# A nanobody against a Rho-binding antiterminator

The surface this nanobody covers is a helical stretch of the Rho-binding antiterminator from a Chitinophagaceae bacterium, together with neighbouring strands and loops. Acidic side chains lie among small and hydrophobic ones.

Target: METNQTEKYVPINCDFYDELEALATIGKRVNVIYQEGGSQVETAGVVRDLYAHDGIEYMKLDTGVIFRLDKLVQIDGKIPPNVC

Starting nanobody: QVQLVESGGGSVQAGGSLRLSCAASGKTSIVVIMGWFRQAPGKEREGVAALTIRLGKTYYADSVKGRFTVSLDNAKNTVYLQMNSLKPEDTALYYCAAIVRPPGSDHPSDRTRYWGQGTQVTVSA

A model of the two together, with the target as the first chain:
């Protein structure tokens, strides 16, 4: 059985990570679009945490939604920049 | 280790302005985010504003957007919160926080937060 590590994690842009961290710091409510299983999911929630597990970075919303940061498509309409 | 000292709190009438300062010292080179929080009596602590140190990007809670401005003086390792058009609802103990990335970690799994002592802001009708 493959784990979520079957897709190699590509770290997101460090400055963009810091922007996400700032949102988590103030607990801002956001609208996100992320990829899951070849589909895009749109959802909203308060950014509860950013964390890493086994070298993979995740965002957790207050709704219990968790997704990999490298699968984030948009947050409040902002598209993650490429690595500089 | 990072030490944070807030100042600039006080009492003003509604519609007034105050400017809070948060001076950071110690190993400040590892600080990535500076934030402002507040806690009114009987309420949960809430995030008010945050600033990313490297690019200076700013973020605000909806309740203060357009009235509060967070800024950074890199030379003094000091972050400011300019509070305009103050309302009685802004009355709270205001805290500065610093978010650090642990040395030697590319993507920390656990973030360290340092807190200041807080400075009281009281807005009377």
């Amino acid at each position: 059985m493959e784990t979520n590590q079957t897709e190699k994690y590509v770290p997101i842009n460090c400055d963009f990570y810091d922007e996400l961290e700032a949102l988590a710091t103030i607990g801002k409510r956001v609208n996100v679009i992320y990829q899951e299983g070849g589909s895009q999911v749109e959802t909203a929630g308060v950014v509860r945490d950013l964390y890493a597990h086994d070298g993979i970075e995740y965002m957790k919303l207050d709704t219990g939604v968790i997704f990999r940061l490298d699968k984030l498509v948009q947050i409040d309409g902002k598209i993650p920049p490429n690595v500089c | 280790q990072v030490q944070l000292v807030e100042s600039g709190g006080g009492s003003v009438q509604a519609g007034g302005s105050l400017r809070l300062s948060c001076a950071a010292s110690g190993k400040t080179s590892i600080v990535v985010i500076m934030g402002w929080f507040r806690q009114a009596p009987g309420k949960e602590r809430e995030g008010v504003a945050a600033l990313t140190i490297r690019l200076g990007k700013t973020y605000y809670a909806d309740s203060v957007k357009g009235r509060f401005t967070v800024s950074l003086d890199n030379a003094k390792n000091t972050v400011y919160l300019q509070m305009n058009s103050l309302k009685p609802e802004d009355t709270a103990l205001y805290y500065c926080a610093a978010i650090v990335r642990p040395p030697g970690s590319d993507h920390p799994s656990d973030r360290t937060r340092y807190w200041g002592q807080g400075t009281q802001v009281t807005v009377s009708a």

Numbering runs sequentially along each chain, without an antibody scheme. The structures and binding changes all come from a computer model of the interface, and none is measured.

Initially, the binder's CDR1 and CDR2 loops lie along the target's helix from Asp15 to Thr25, while CDR3 also reaches the strand at Asp49 and Leu50. Each mutant is compared with the reference, the best design so far, and its mutations are kept only if it becomes the new reference.

## 1. Arg54→Pro

The binder's Arg54, in CDR2, forms a salt bridge with the target's Asp15. If it becomes proline, binding is likely to be poorer.

Proline makes no lasting contact with the target. Its ring also restricts the backbone and removes an amide hydrogen, which may matter more than the lost charge.

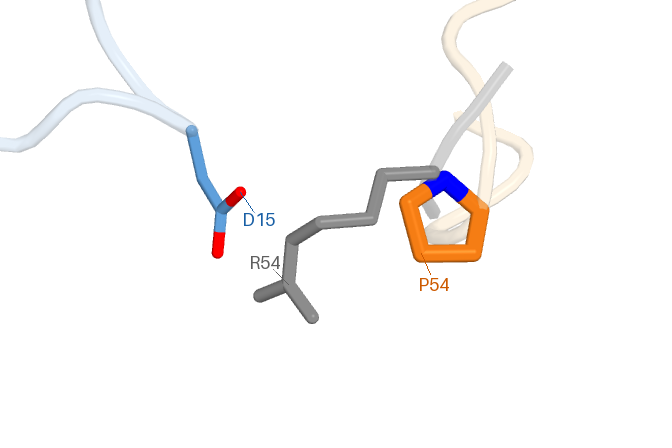
Arg54→Pro beside the target's Asp15, with the old side chain gray, the new one orange and target residues blue. Throughout, dashed lines are the polar contacts of just the one model drawn; the text counts only contacts that most of the models share.

## 2. Thr52→Ser and Arg101→Asn

The binder's Thr52 (CDR2) rests against the target's Asp18, with which Arg101 (CDR3) forms a salt bridge. These mutations yield a looser predicted binder.

Serine only grazes that aspartate, and asparagine has no stable partner. Two contacts with one acid fade together, so either could be responsible.

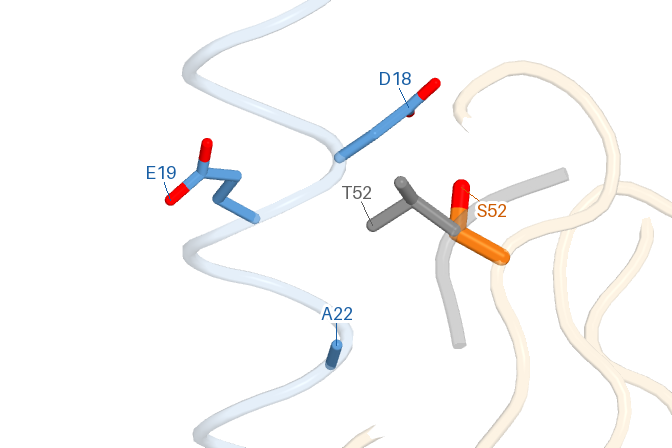
Thr52→Ser with the target's Asp18, Glu19 and Ala22.

## 3. Val32→Arg

The binder's Val32, in CDR1, hardly reaches the target's Asp18. Versus the reference, the arginine mutant is predicted to bind better, and it becomes the new reference.

Arginine lies against the target's Asp18 and forms salt bridges with both it and Asp15. These acids sit one helical turn apart, so a long side chain with a broad positive tip can span them, which probably explains the gain.

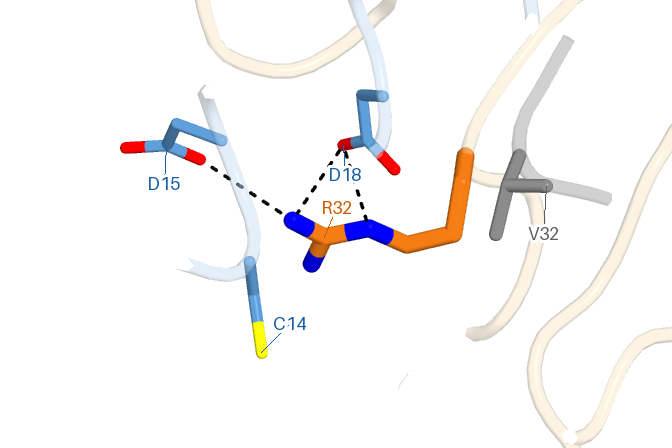
Val32→Arg with the target's Cys14, Asp15 and Asp18.

## 4. Ile30→Gly and Pro108→Gln

The binder's Ile30 (CDR1) has no persistent target contact, while Pro108 (CDR3) sits against the target's Cys14, Tyr17 and Glu57. Here is what the pair does in the model: it raises affinity. Both mutations enter the reference.

Glutamine stays against the target's Cys14 and Tyr17, hydrogen bonds to the backbone of Ile12, and uses its own backbone to bond to Glu57. Glycine makes no contact but could let CDR1 relax. Their contributions cannot be separated.

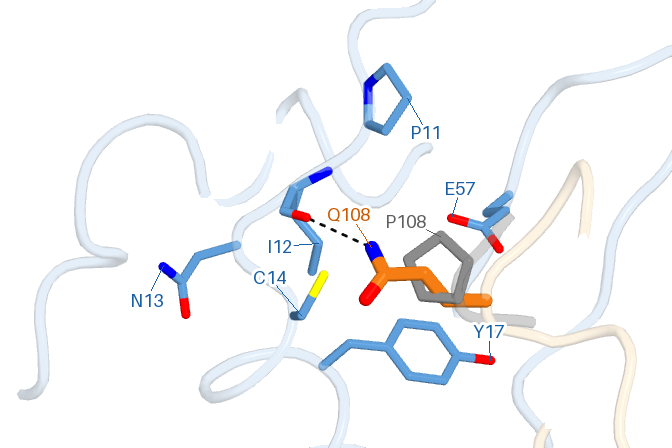
Pro108→Gln with the target's Ile12, Cys14, Tyr17 and Glu57.

## 5. Thr52→Val and Leu55→Arg

In the binder's CDR2, Thr52 now touches the target's Asp18 and Glu19, and Leu55 touches Asp15. If both mutations are made, binding is likely to be comparable, so the reference stays.

Valine keeps the contact with the target's Asp18, and arginine forms a salt bridge with Asp15. Valine has nearly threonine's shape, which may explain the tolerance. The added ion pair brings no evident net gain.

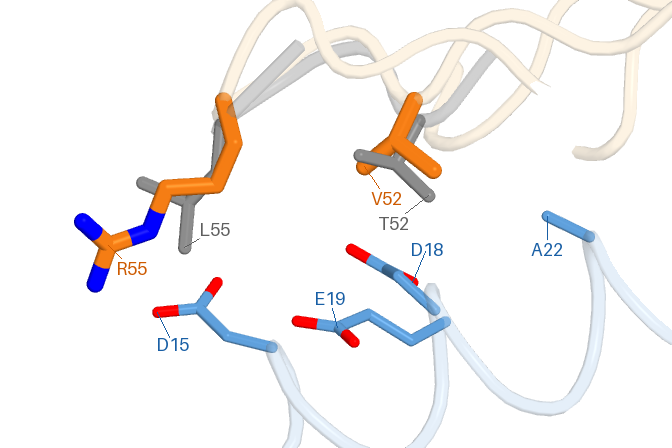
Thr52→Val and Leu55→Arg with the target's Asp15, Asp18 and Glu19.

## 6. Thr52→Tyr and Ser109→Arg

The binder's Thr52 lies against the target's Asp18 and Glu19. Ser109 (CDR3) touches the target's Tyr51 and makes a backbone hydrogen bond to Tyr17. These mutations yield a much looser predicted binder.

Tyrosine hydrogen bonds to the target's Asp15 and Asp18, but arginine finds no partner, and the binder's Ile33 loses Asp18. Either large side chain may crowd a site suited to a small one.

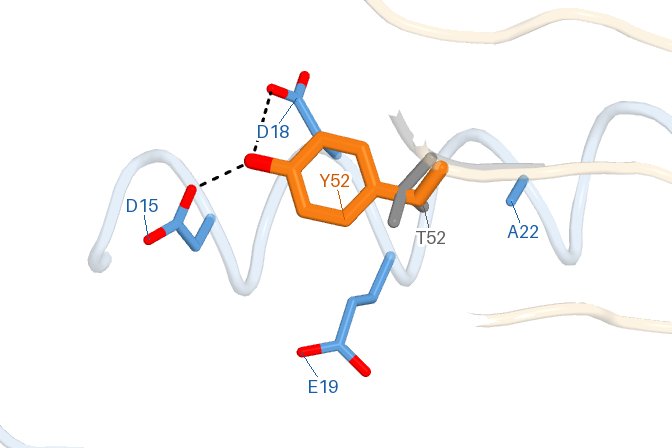
Thr52→Tyr with the target's Asp15, Asp18, Glu19 and Ala22.

## 7. Ala50→Gly and Arg54→Tyr

The binder's Ala50 (CDR2) meets the target's Ala22, and Arg54 pairs with Asp15. Versus the reference, this mutant is predicted to bind far worse.

Glycine merely brushes the target's Ile26, and tyrosine skims Asp15 and Asp18. Removing the alanine methyl may leave a gap over the helix and loosen CDR2, though neither mutation is tested alone.

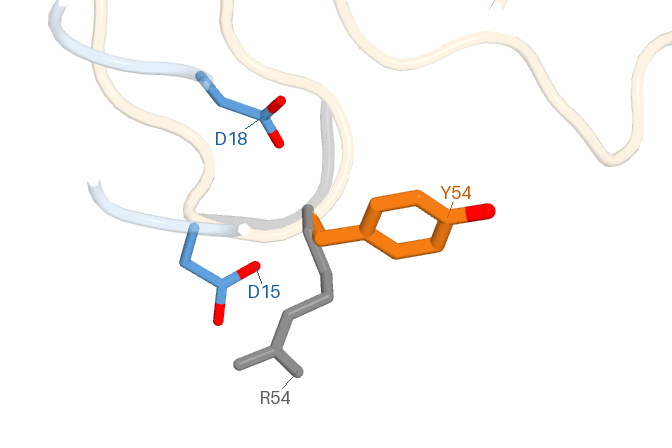
Arg54→Tyr with the target's Asp15 and Asp18.

## 8. Thr52→Lys and Lys57→Tyr

The binder's Thr52 touches the target's Asp18 and Glu19. Lys57 (CDR2) also touches Glu19, close to the target's like-charged Lys78. In the model, the pair lowers affinity.

The new lysine forms a salt bridge with the target's Asp15, but tyrosine has no stable contact, and the binder's Tyr59 loses its hydrogen bond to Glu19. Leaving that glutamate poorly partnered may outweigh the new bridge.

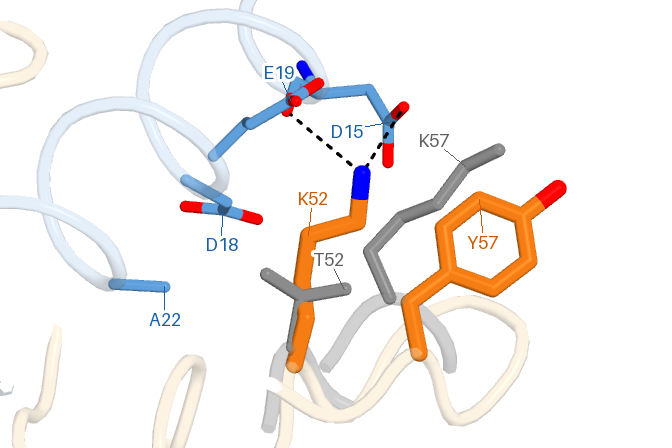
Thr52→Lys and Lys57→Tyr with the target's Asp15, Asp18 and Glu19.

## 9. Arg32→Lys and Arg101→Pro

Both binder arginines form salt bridges with the target's Asp18. If these mutations are made, binding is likely to be poorer.

Lysine scarcely reaches the aspartate, and proline makes no lasting contact. Charge alone seems insufficient at position 32, since lysine is shorter and offers fewer hydrogen bonds, although proline may also distort CDR3.

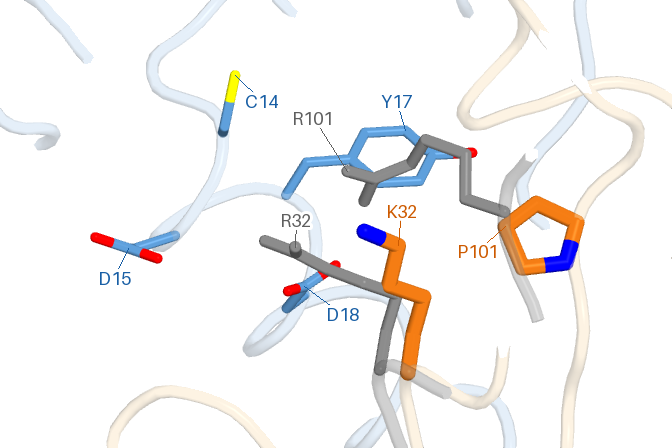
Arg32→Lys and Arg101→Pro with the target's Asp15 and Asp18.

## 10. Arg32→Leu and Ser109→Gln

The binder's Arg32 pairs with the target's Asp18, while Ser109 contacts the target's Tyr17 and Tyr51. These mutations yield a looser predicted binder.

Leucine only grazes the target's Asp18, which also loses its bridge to the binder's Arg101. Glutamine touches the target's Tyr51 and Ala52 but lacks the bond to Tyr17. The abandoned aspartate is a plausible cause.

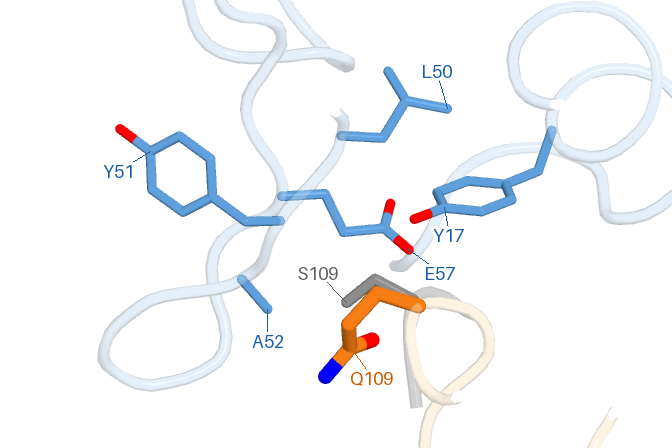
Ser109→Gln with the target's Tyr17, Tyr51 and Ala52.

## 11. Leu55→Tyr and His107→Asn

The binder's Leu55 touches the target's Asp15, and His107 (CDR3) covers the target's Ala52, Gly55 and Glu57. Versus the reference, this mutant is predicted to bind worse.

Tyrosine preserves the contact with the target's Asp15, whereas asparagine retains only a glancing touch on Ala52. A small polar side chain probably covers this patch poorly.

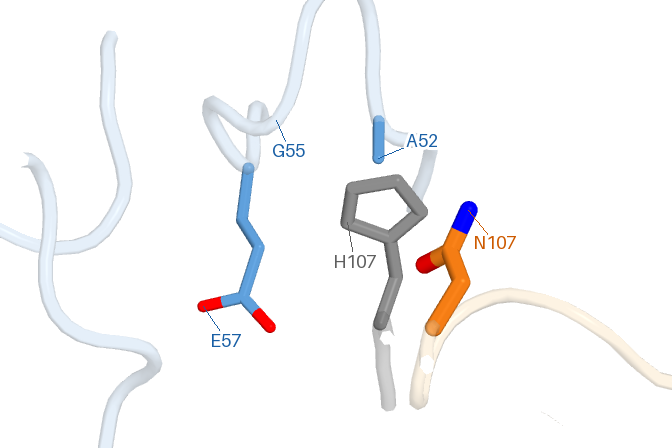
His107→Asn with the target's Ala52, Gly55 and Glu57.

## 12. His107→Leu and Gln108→Pro

The binder's His107 covers the target's Ala52, Gly55 and Glu57, while Gln108 contacts the target's Ile12, Cys14, Tyr17 and Glu57. Here is the modelled effect: affinity rises, and this mutant becomes the reference.

Leucine settles against the target's Pro11, Gly55 and Glu57, and the restored proline against Tyr17 and Glu57. Nonpolar packing on a stiffer loop may more than replace glutamine's hydrogen bonds. Because position 108 simply reverts, this design improves on mutant 3 through Gly30 and Leu107 together.

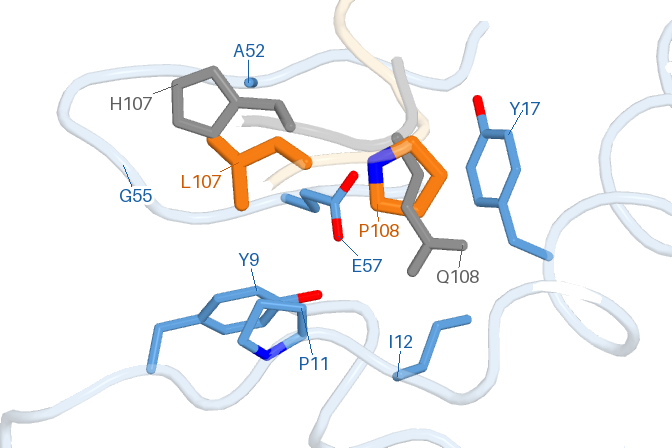
His107→Leu and Gln108→Pro with the target's Pro11, Tyr17, Gly55 and Glu57.

## 13. Lys57→Glu and Asp110→Phe

The binder's Lys57 now forms a salt bridge with the target's Glu19, still near Lys78. Asp110 (CDR3) just brushes the target's Ala52. If both are mutated, binding is likely to be poorer.

Glutamate places a negative charge beside the target's Glu19, and phenylalanine remains peripheral. Turning attraction into repulsion is the likelier cause.

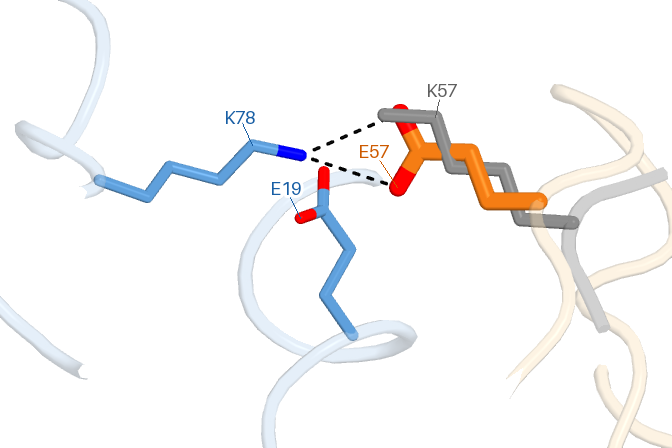
Lys57→Glu with the target's Glu19 and Lys78.

## 14. Tyr59→Ser

The binder's Tyr59 (CDR2) hydrogen bonds to the target's Glu19 and lies across Glu19, Ala22, Leu23 and Ile26. Serine here yields a far looser predicted binder.

It makes only faint contacts, and the binder's Leu55 and Lys57 also lose interactions with the target's Glu19. Tyrosine apparently does two jobs: its ring covers the helix's hydrophobic face, and its hydroxyl reaches the acid. Serine is too short for either.

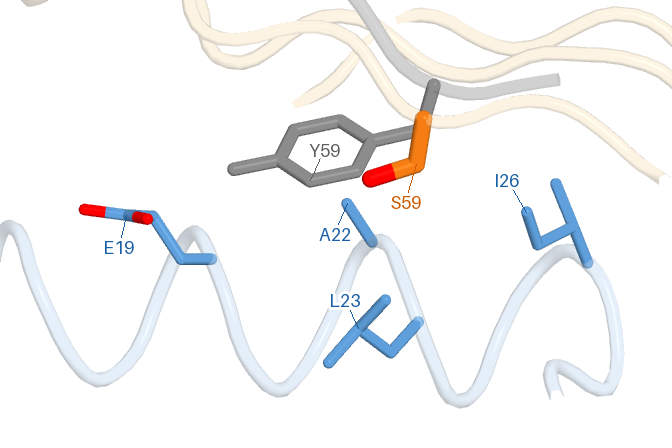
Tyr59→Ser with the target's Glu19, Ala22, Leu23 and Ile26.

## 15. Arg32→Leu and Arg101→Trp

The binder's Arg32 bridges the target's Asp15 and Asp18, while Arg101 now only skims Cys14. Versus the reference, this mutant is predicted to bind much worse.

Leucine forms neither bridge. Tryptophan reaches the target's Tyr17, but the binder's Leu107 and Ser109 lose contacts. Lost charge pairing and a displaced CDR3 may both contribute.

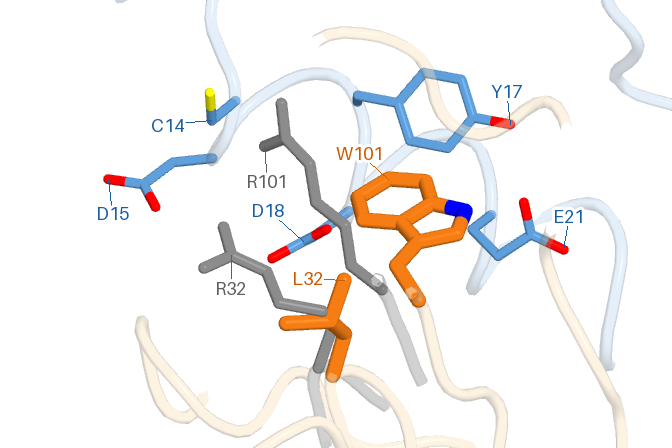
Arg32→Leu and Arg101→Trp with the target's Asp15, Tyr17 and Asp18.

## 16. Arg32→His and Leu107→Arg

The binder's Arg32 pairs with the target's Asp15 and Asp18, and Leu107 covers the target's Pro11, Gly55 and Glu57. In the model, these mutations sharply lower affinity.

Histidine hydrogen bonds to the target's Asp18 but forms no salt bridge. Arginine barely meets Ala52 and fails to pair with Glu57. Two separate anchors weaken, which may explain the size of the loss.

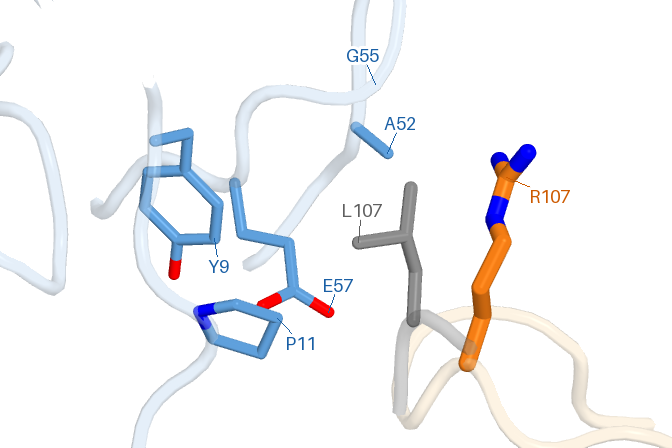
Leu107→Arg with the target's Pro11, Ala52, Gly55 and Glu57.

## 17. Leu55→Trp and Asp110→Asn

The binder's Leu55 spans the target's Asp15 and Glu19, while Asp110 grazes Ala52. If both mutations are made, binding is likely to be poorer.

Tryptophan hydrogen bonds to the target's Asp15 but leaves Glu19, and asparagine has no stable contact. The rigid ring may fit less well, but these small contact changes do not clearly explain the loss.

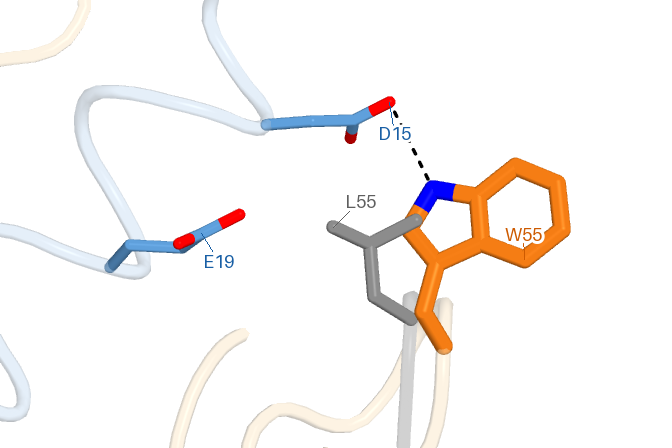
Leu55→Trp with the target's Asp15 and Glu19.

## 18. Arg54→Phe

The binder's Arg54 lies against the target's Asp15 and forms a salt bridge with it. Phenylalanine yields a binder predicted to be about equivalent to the reference, which stays.

The ring hardly touches the aspartate, so this bridge appears dispensable, perhaps because the binder's Arg32 also serves that acid. This hints that backbone effects hurt mutant 1 and that Ala50→Gly hurt mutant 7, though those had different references.

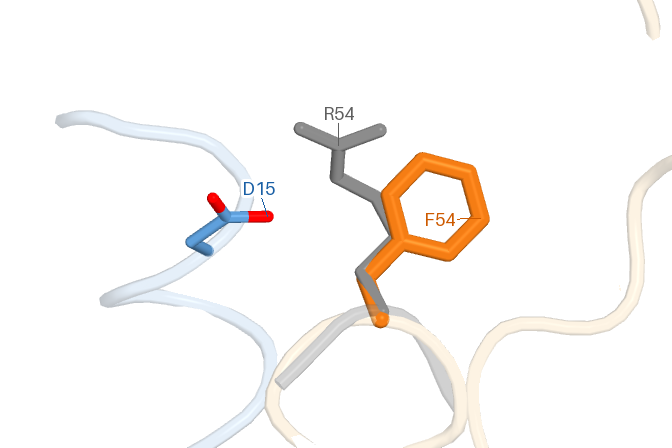
Arg54→Phe beside the target's Asp15.

## The resulting design

The best design is mutant 12, carrying Ile30→Gly, Val32→Arg and His107→Leu. It is predicted to bind far better than the start, with a confidently modelled interface.

Final nanobody: QVQLVESGGGSVQAGGSLRLSCAASGKTSGVRIMGWFRQAPGKEREGVAALTIRLGKTYYADSVKGRFTVSLDNAKNTVYLQMNSLKPEDTALYYCAAIVRPPGSDLPSDRTRYWGQGTQVTVSA

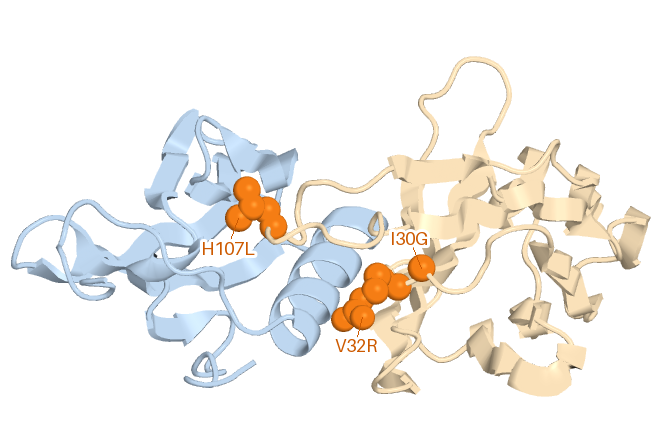
The final complex, with the target pale blue, the binder pale orange and side chains that differ from the start as orange spheres.

## What this target wants from a binder

Along the helix, the predictions favor arginine at binder position 32, spanning the target's Asp15 and Asp18, and tyrosine at 59, covering Ala22, Leu23 and Ile26 while bonding to Glu19. Single mutations support both. Paired mutations suggest keeping binder Ala50 against the helix, a compact branched residue at 52, and lysine at 57 beside the target's Glu19.

On the neighbouring patch, the predictions favor leucine at binder position 107 over the target's Pro11 and Gly55, followed by proline and a small serine against Tyr17 and Glu57. The binder's Arg111 and Arg113 pair with the target's Glu21, but are never varied.

The predictions disfavor proline at binder position 54 and serine at 59. Less certainly, they disfavor glycine at 50, an acid at 57, large side chains at 52 and 109, aromatic rings at 55, and asparagine or arginine at 107. Positive charge appears to help where it is well placed, and simply adding more does not reliably improve predicted binding.